Mutating a nanobody against a SnoaL-like domain

An arginine projects from a helix on this target, a SnoaL-like domain-containing protein from Gemmatimonadota, beside a strand and a leucine-rich loop. The structures and outcomes here all come from prediction, with no binding measured.

Target: MAPPDPHRAVIDRYLAAYNGFNVPGMLEVLHPEVEFRNLAGGEVTAEAHGRAEFRALAERAVTLFRSRRQAVRGYRAEGERAWITVEYEGVLAADLGPELRAGDTLRLTGRSTFVFRDGLIAELVDES

Starting nanobody: EVQLVESGGGLVQAGGSLRLSCVASGINVDYLNIAWYRQPPGNERDWVATITPVLIKYADSVKGRFTVSRDNAKNTLYLQMNSLEPEDTATYYCWDIILDIWGQGTLVTVSS

Structure prediction before any mutation:
């Protein structure tokens, strides 16, 4: 039996917290100087510099969904970097447009890139 | 107090381009969930695009011609409008969906 991958363990904790709307849990695995970006269709839709900005962004994002879940489909790690592919499913809590009604289920496939420093997530880029 | 101010409208020939700006101001301005709407003369507001922290969606009528982007350092959202058609003539509004705040609008006129 191979030993646990410490980067994968940290990612799993992050995603469990994400899926459970546990913003404090997400922050526990982030480096204080974390750099975060989300890209959709190649455009930056959100970014945060440091834990405080990340907290504010994460707390706002929680209000958009009745439920949300990222499930890992693929995983690769090399040095202090890791990459995942994910299936995202979320049920909207608010109307965001004609094709984005409250109660609608969003399904997306995405990729996330992690850079670790001091055993914590120091960079996170989500792409879809 | 949170405010949204659109700018960049004007007169442009069919086939041309314009870039609209939506500038957000106020303490702890969110502007994470913003929609662009447009109101053609004598008509109701039509949805153009929505940007959230997670995704961007466009109305079918503008897909491939319009692009939404952000500059977080300036608290500014952009609507890049290419290949403009006379049917794109409208007053364009940005709307913070969560705060339910609309900008005052900027007029775009596309002449043939």
């Amino acid at each position: 039996m191979a030993p646990p991958d410490p980067h994968r363990a940290v990612i799993d904790r992050y995603l469990a917290a994400y899926n459970g709307f546990n913003v404090p849990g997400m922050l526990e695995v982030l480096h204080p100087e974390v750099e975060f970006r989300n890209l959709a269709g190649g455009e930056v839709t959100a970014e945060a510099h440091g834990r405080a900005e990340f907290r504010a962004l994460a707390e706002r994002a929680v209000t958009l969904f009745r439920s949300r879940r990222q499930a890992v489909r693929g995983y690769r790690a090399e040095g202090e970097r890791a990459w995942i592919t994910v299936e995202y499913e979320g049920v909207l809590a608010a109307d965001l447009g004609p094709e984005l009604r409250a109660g609608d289920t969003l399904r997306l496939t995405g990729r996330s890139t992690f850079v670790f420093r001091d055993g914590l997530i120091a960079e996170l880029v989500d792409e879809s | 107090e949170v405010q949204l101010v659109e700018s960049g409208g004007g007169l442009v020939q069919a086939g041309g381009s314009l870039r609209l700006s939506c500038v957000a101001s106020g303490i702890n301005v969110d502007y994470l969930n913003i929609a662009w709407y447009r109101q053609p003369p004598g008509n109701e507001r039509d949805w153009v695009a929505t940007i959230t922290p997670v995704l961007i969606k466009y109305a079918d009528s503008v897909k491939g011609r319009f692009t939404v982007s952000r500059d977080n350092a300036k608290n500014t959202l952009y609507l890049q409008m290419n290949s403009l058609e006379p049917e794109d003539t409208a007053t364009y509004y940005c709307w913070d969906i969560i705060l339910d705040i609309w900008g005052q609008g900027t007029l775009v006129t596309v002449s043939s």

Numbering is sequential along each chain, not an antibody scheme. Mutations are always on the binder, and each step builds on the best design so far, the incumbent.

1. L32D and I56F replace a CDR1 leucine resting on target L57 and R60 and a CDR2 isoleucine against target E43 and T45. Think of the pair as a large downgrade to predicted binding. No reliable pose emerges, so neither mutation can be singled out.

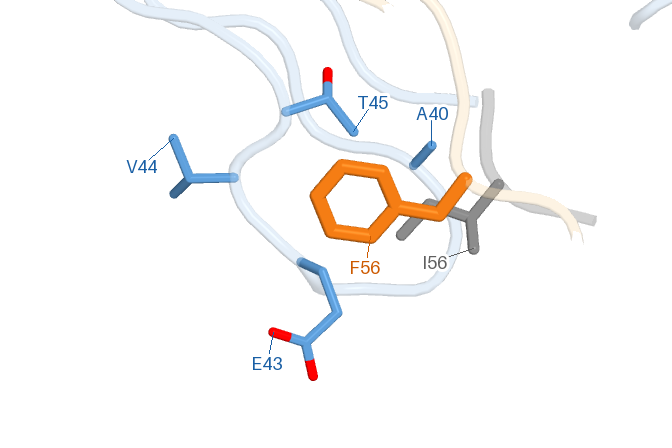
I56F near target E43 and T45, with the old side chain gray, the new one orange and target residues blue. These views use one predicted model apiece and draw its polar contacts as dashes; some don't hold up in repeat predictions, and the text doesn't count them.

2. L99W enlarges a CDR3 residue that only grazes target R60. As a variant of the incumbent, it is predicted to be a much weaker binder. The tryptophan makes no better contact, and binder D30 loses its salt bridge to that arginine, so the bulk may disturb neighboring loops.

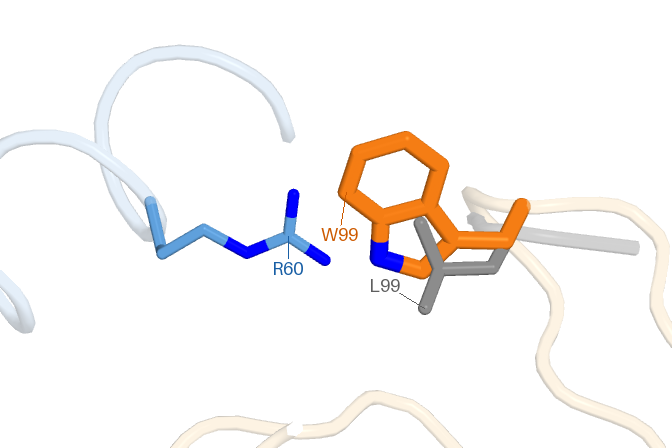
L99W beside target R60.

3. D30S removes that salt bridge, while P53V replaces a CDR2 proline that touches target L57 and L64 and hydrogen-bonds through its backbone to target N38 and T45. Where both are made, predicted affinity is roughly preserved, and the incumbent stays. V53 meets target L57, R60 and A61, and binder Y31 takes over from L32 on the helix, perhaps offsetting the losses.

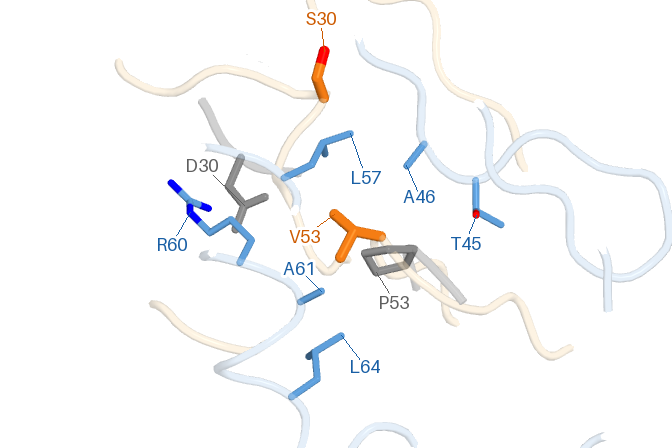
D30S and P53V with target T45, L57, R60 and A61.

4. N33H and I98L alter an asparagine against target L64 and an isoleucine skimming target R60 and L64. In this variant, the modelled bond with the target is weaker than in the incumbent. H33 keeps its contact, L98 brushes target R60 and T63, and binder D30's salt bridge disappears. Either mutation could be responsible.

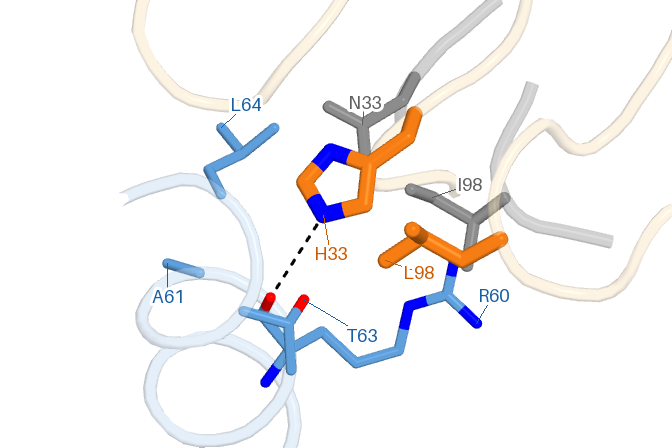
N33H and I98L near target R60, T63 and L64.

5. I56Q puts an amide where isoleucine lies on target E43 and T45. Carrying it, the modelled complex appears far less stable than the incumbent. Q56 hydrogen-bonds to the backbone of target A40 but leaves T45, while binder D30 moves from target R60 toward the like-charged E53. The new bond apparently cannot replace isoleucine's fit.

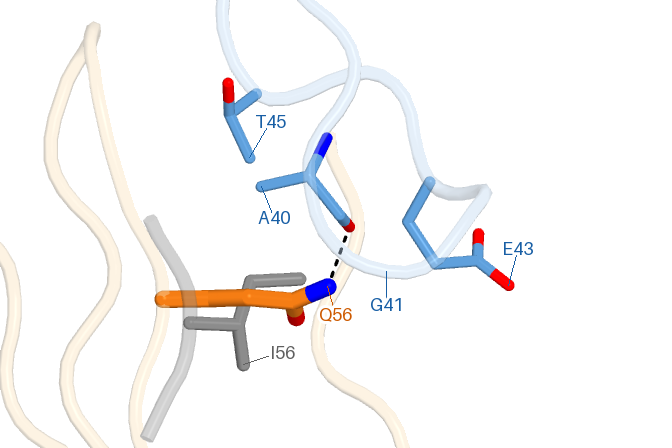
I56Q with target A40, E43 and T45.

6. K57N shortens a CDR2 lysine lying against target L100. Think of it as a downgrade to predicted binding. N57 still reaches that leucine, but binder T50 loses it, and binder N33 leaves target L64. A short polar group is probably a poor substitute for lysine's hydrocarbon stem.

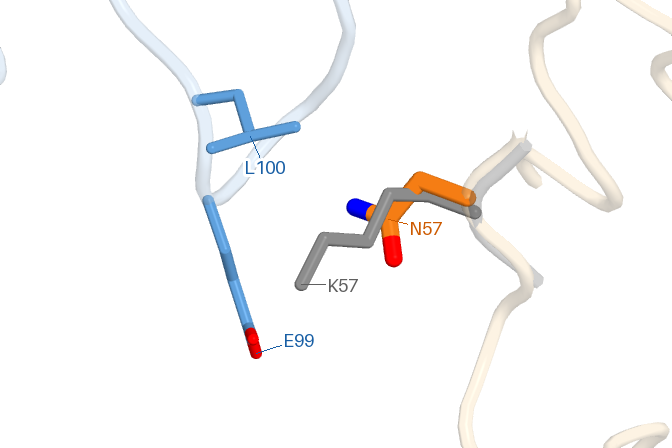
K57N near target E99 and L100.

7. K57E reverses the charge of the same lysine on target L100. As a variant of the incumbent, it is expected to bind more weakly. The leucine contact survives, but binder D30's salt bridge does not. A carboxylate plausibly suits neither the leucine nor the neighboring target E99.

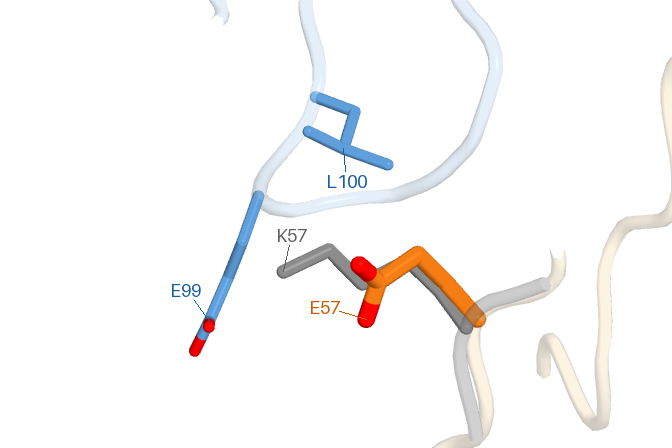
K57E near target E99 and L100.

8. D30W replaces the aspartate paired with target R60, and T52V a threonine barely reaching target T45 and L96. Where both are made, predicted affinity climbs, giving a new incumbent. W30 lies along target V44 through E47, binder Y31 covers the helix, and V52 touches target L64 and L96. Trading a hydroxyl for a methyl should suit those leucines, though the credit cannot be divided.

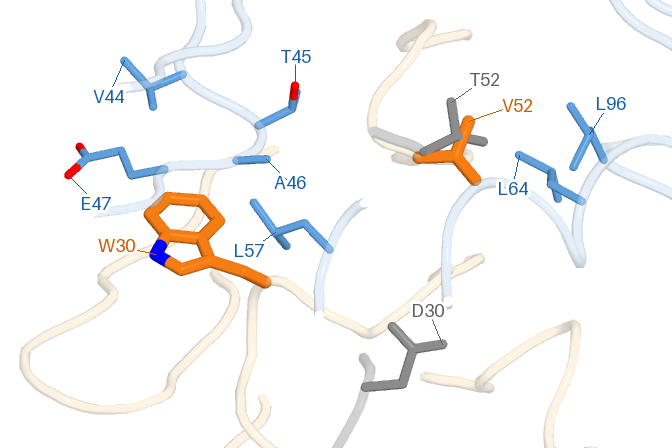
D30W and T52V with target V44 through E47, L64 and L96, the old binder overlaid on the new pose.

9. I97W enlarges a CDR3 isoleucine resting on target L96. In this variant, the computed bond with the target is far weaker than in the incumbent. W97 keeps that leucine and adds target L64 and A94. These contacts do not explain the drop, though crowding is possible.

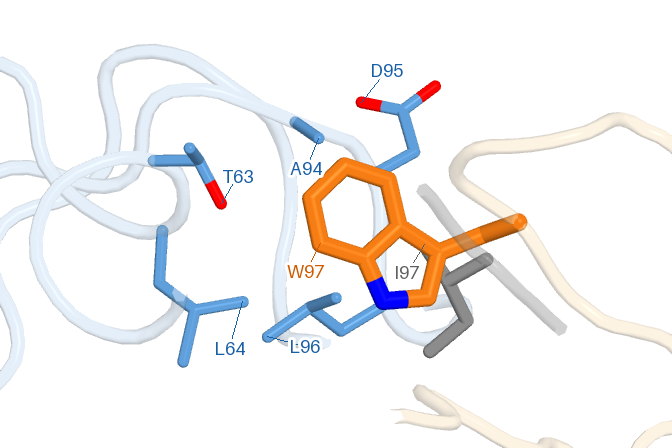
I97W among target L64, A94 and L96.

10. Y31G removes the ring covering target A56, L57 and R60. Carrying it, the predicted complex appears less stable than the incumbent. Glycine scarcely reaches the helix, and binder W30 loses target V44, T45 and A46, suggesting that the tyrosine helps hold the tryptophan in place.

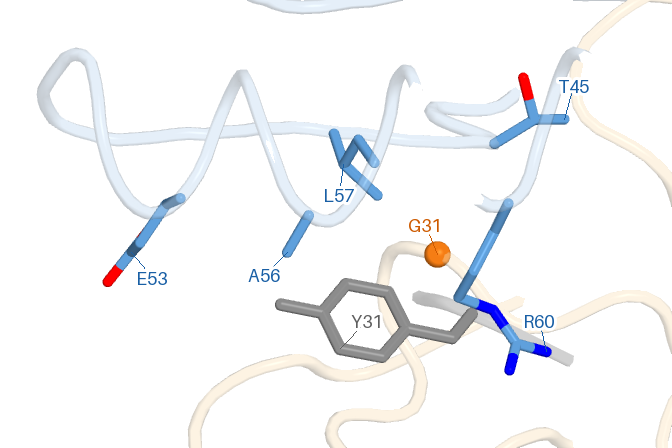
Y31G facing target A56, L57 and R60.

11. P53V, now alone, replaces the proline whose backbone bonds to target N38 and T45. Think of it as a downgrade to predicted binding. The valine keeps those bonds and adds target A46, so lost contacts are not the explanation. Proline's rigidity may matter, with the different setting of step 3 masking the cost.

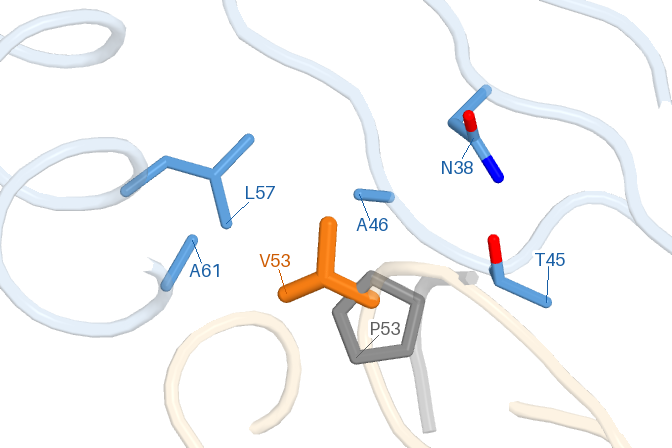
P53V with target N38, T45 and A46.

12. V54P changes a valine that touches target F65 and bonds through its backbone to target S128, while L55V shortens a leucine on target L106. As a variant of the incumbent, this is a much weaker predicted binder. P54 meets target L108, V55 hardly reaches L106, and the backbone bonds at binder positions 53 and 54 vanish. Proline's missing amide hydrogen and valine's shorter reach could both contribute.

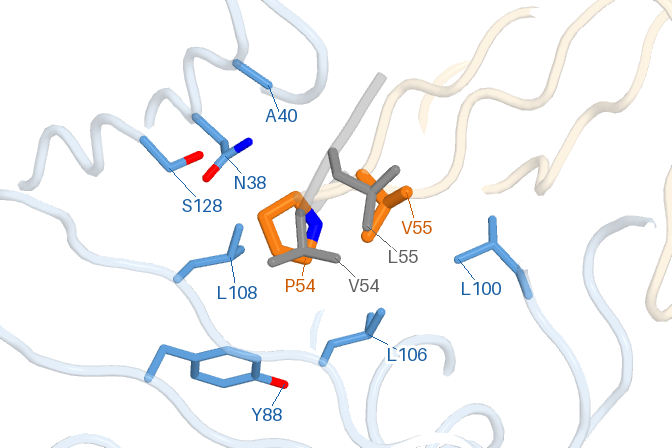
V54P and L55V near target N38, L106, L108 and S128.

13. W30N and Y31G remove both the ring along target V44 through E47 and the ring on target A56, L57 and R60. Where both are made, predicted affinity rises, and this becomes the incumbent. N30 hydrogen-bonds to the backbone of target E47, G31 pairs backbone to backbone with target T45, and the backbones of binder N28 and N30 bond to target R60. Since Y31G alone hurt, glycine's flexibility seems useful only with a suitable neighbor.

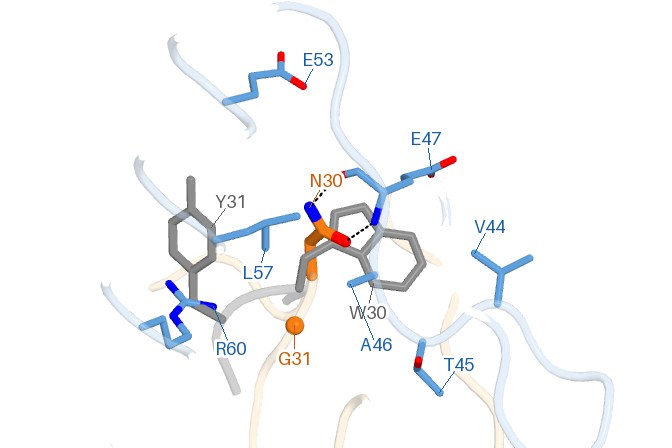
W30N and Y31G with target T45, E47 and R60.

14. I27K replaces an isoleucine just brushing target R60, and K57I the lysine on target L100. In this variant, the predicted bond is about as strong as in the incumbent, which stays. K27 brings a like charge against the arginine, I57 shifts to target L96, and binder I98 leaves the helix. A gain and a loss may be cancelling.

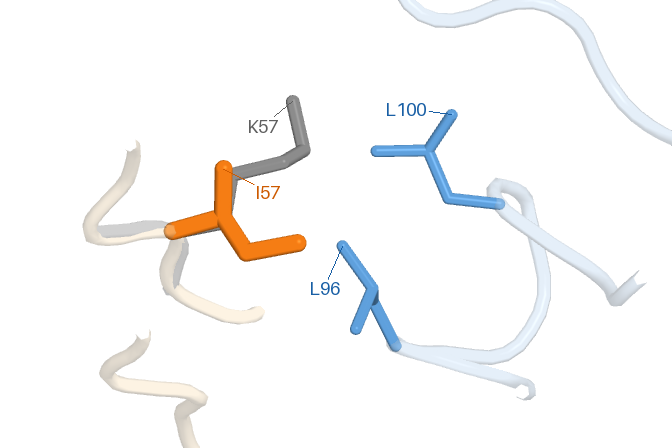
K57I with target L96 and L100.

15. I98A trims an isoleucine now settled on target T63 and L64. Carrying it, the modelled complex appears less stable than the incumbent. Alanine makes no lasting contact, and binder N33 also loses target L64. The helix probably needs more hydrocarbon here.

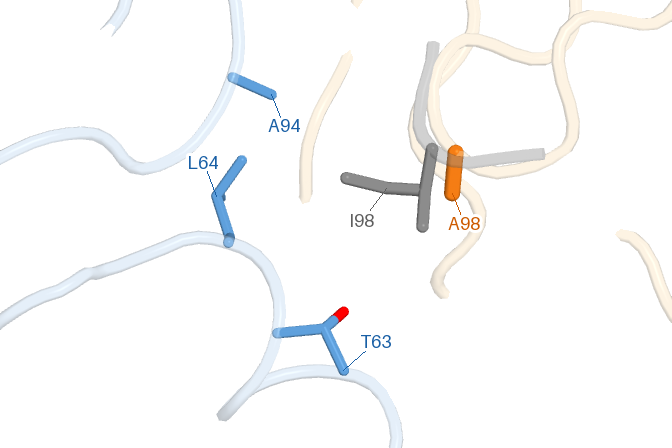
I98A near target T63 and L64.

16. K57L swaps the lysine on target L100 for leucine. Think of it as an upgrade to predicted binding, and the new incumbent. The contact persists, binder N30 gains target A46, and binder I56 leaves target T45. With asparagine and glutamate worse and isoleucine inconclusive, nonpolar packing is the likely benefit.

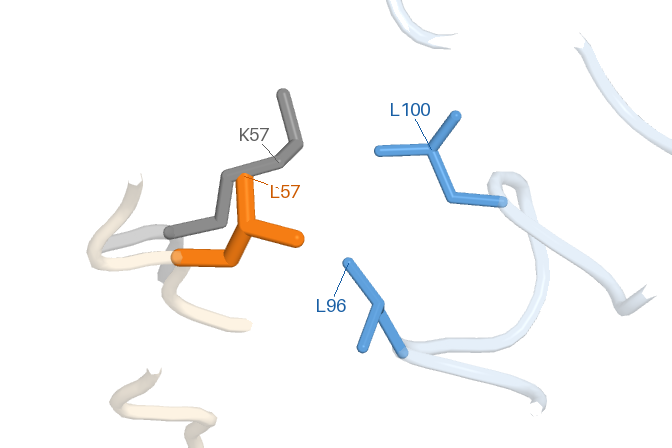
K57L with target L96 and L100.

The best design overall carries D30N, Y31G, T52V and K57L. It has a confidently modelled interface and is predicted to bind far better than the starting nanobody.

Final nanobody: EVQLVESGGGLVQAGGSLRLSCVASGINVNGLNIAWYRQPPGNERDWVATIVPVLILYADSVKGRFTVSRDNAKNTLYLQMNSLEPEDTATYYCWDIILDIWGQGTLVTVSS

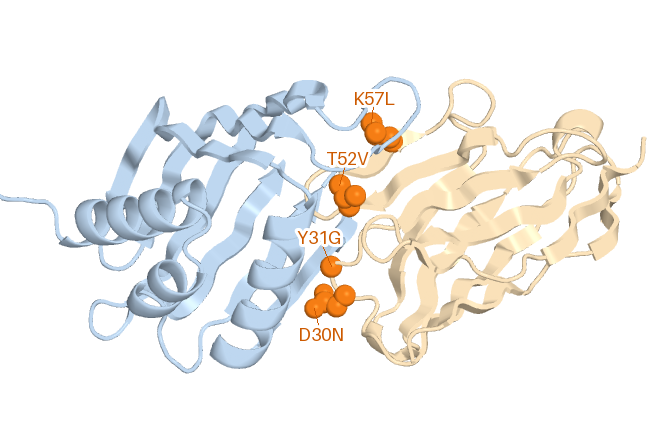
The final complex, target pale blue and binder pale orange, with side chains that differ from the start as orange spheres.

On the target's strands, the predictions favor backbone hydrogen bonding: binder N30 and G31 together against target E47 and T45, P53 against N38 and T45, and V54 against S128. Binder framework residues R70 and N72 add bonds to target T45 and E47. Target R60 can be met by CDR1 backbone, with no salt bridge needed.

Elsewhere they favor medium-sized aliphatic side chains: binder V52 between target L64 and L96, L55 on L106, I56 on A40 and E43, L57 on L100, and I98 on T63 and L64, although 52 and 55 were never changed alone. They argue against tryptophan at binder 97 or 99, glutamine at 56, asparagine or glutamate at 57, alanine at 98, valine alone at 53, V54P with L55V, and glycine at 31 beside tryptophan at 30.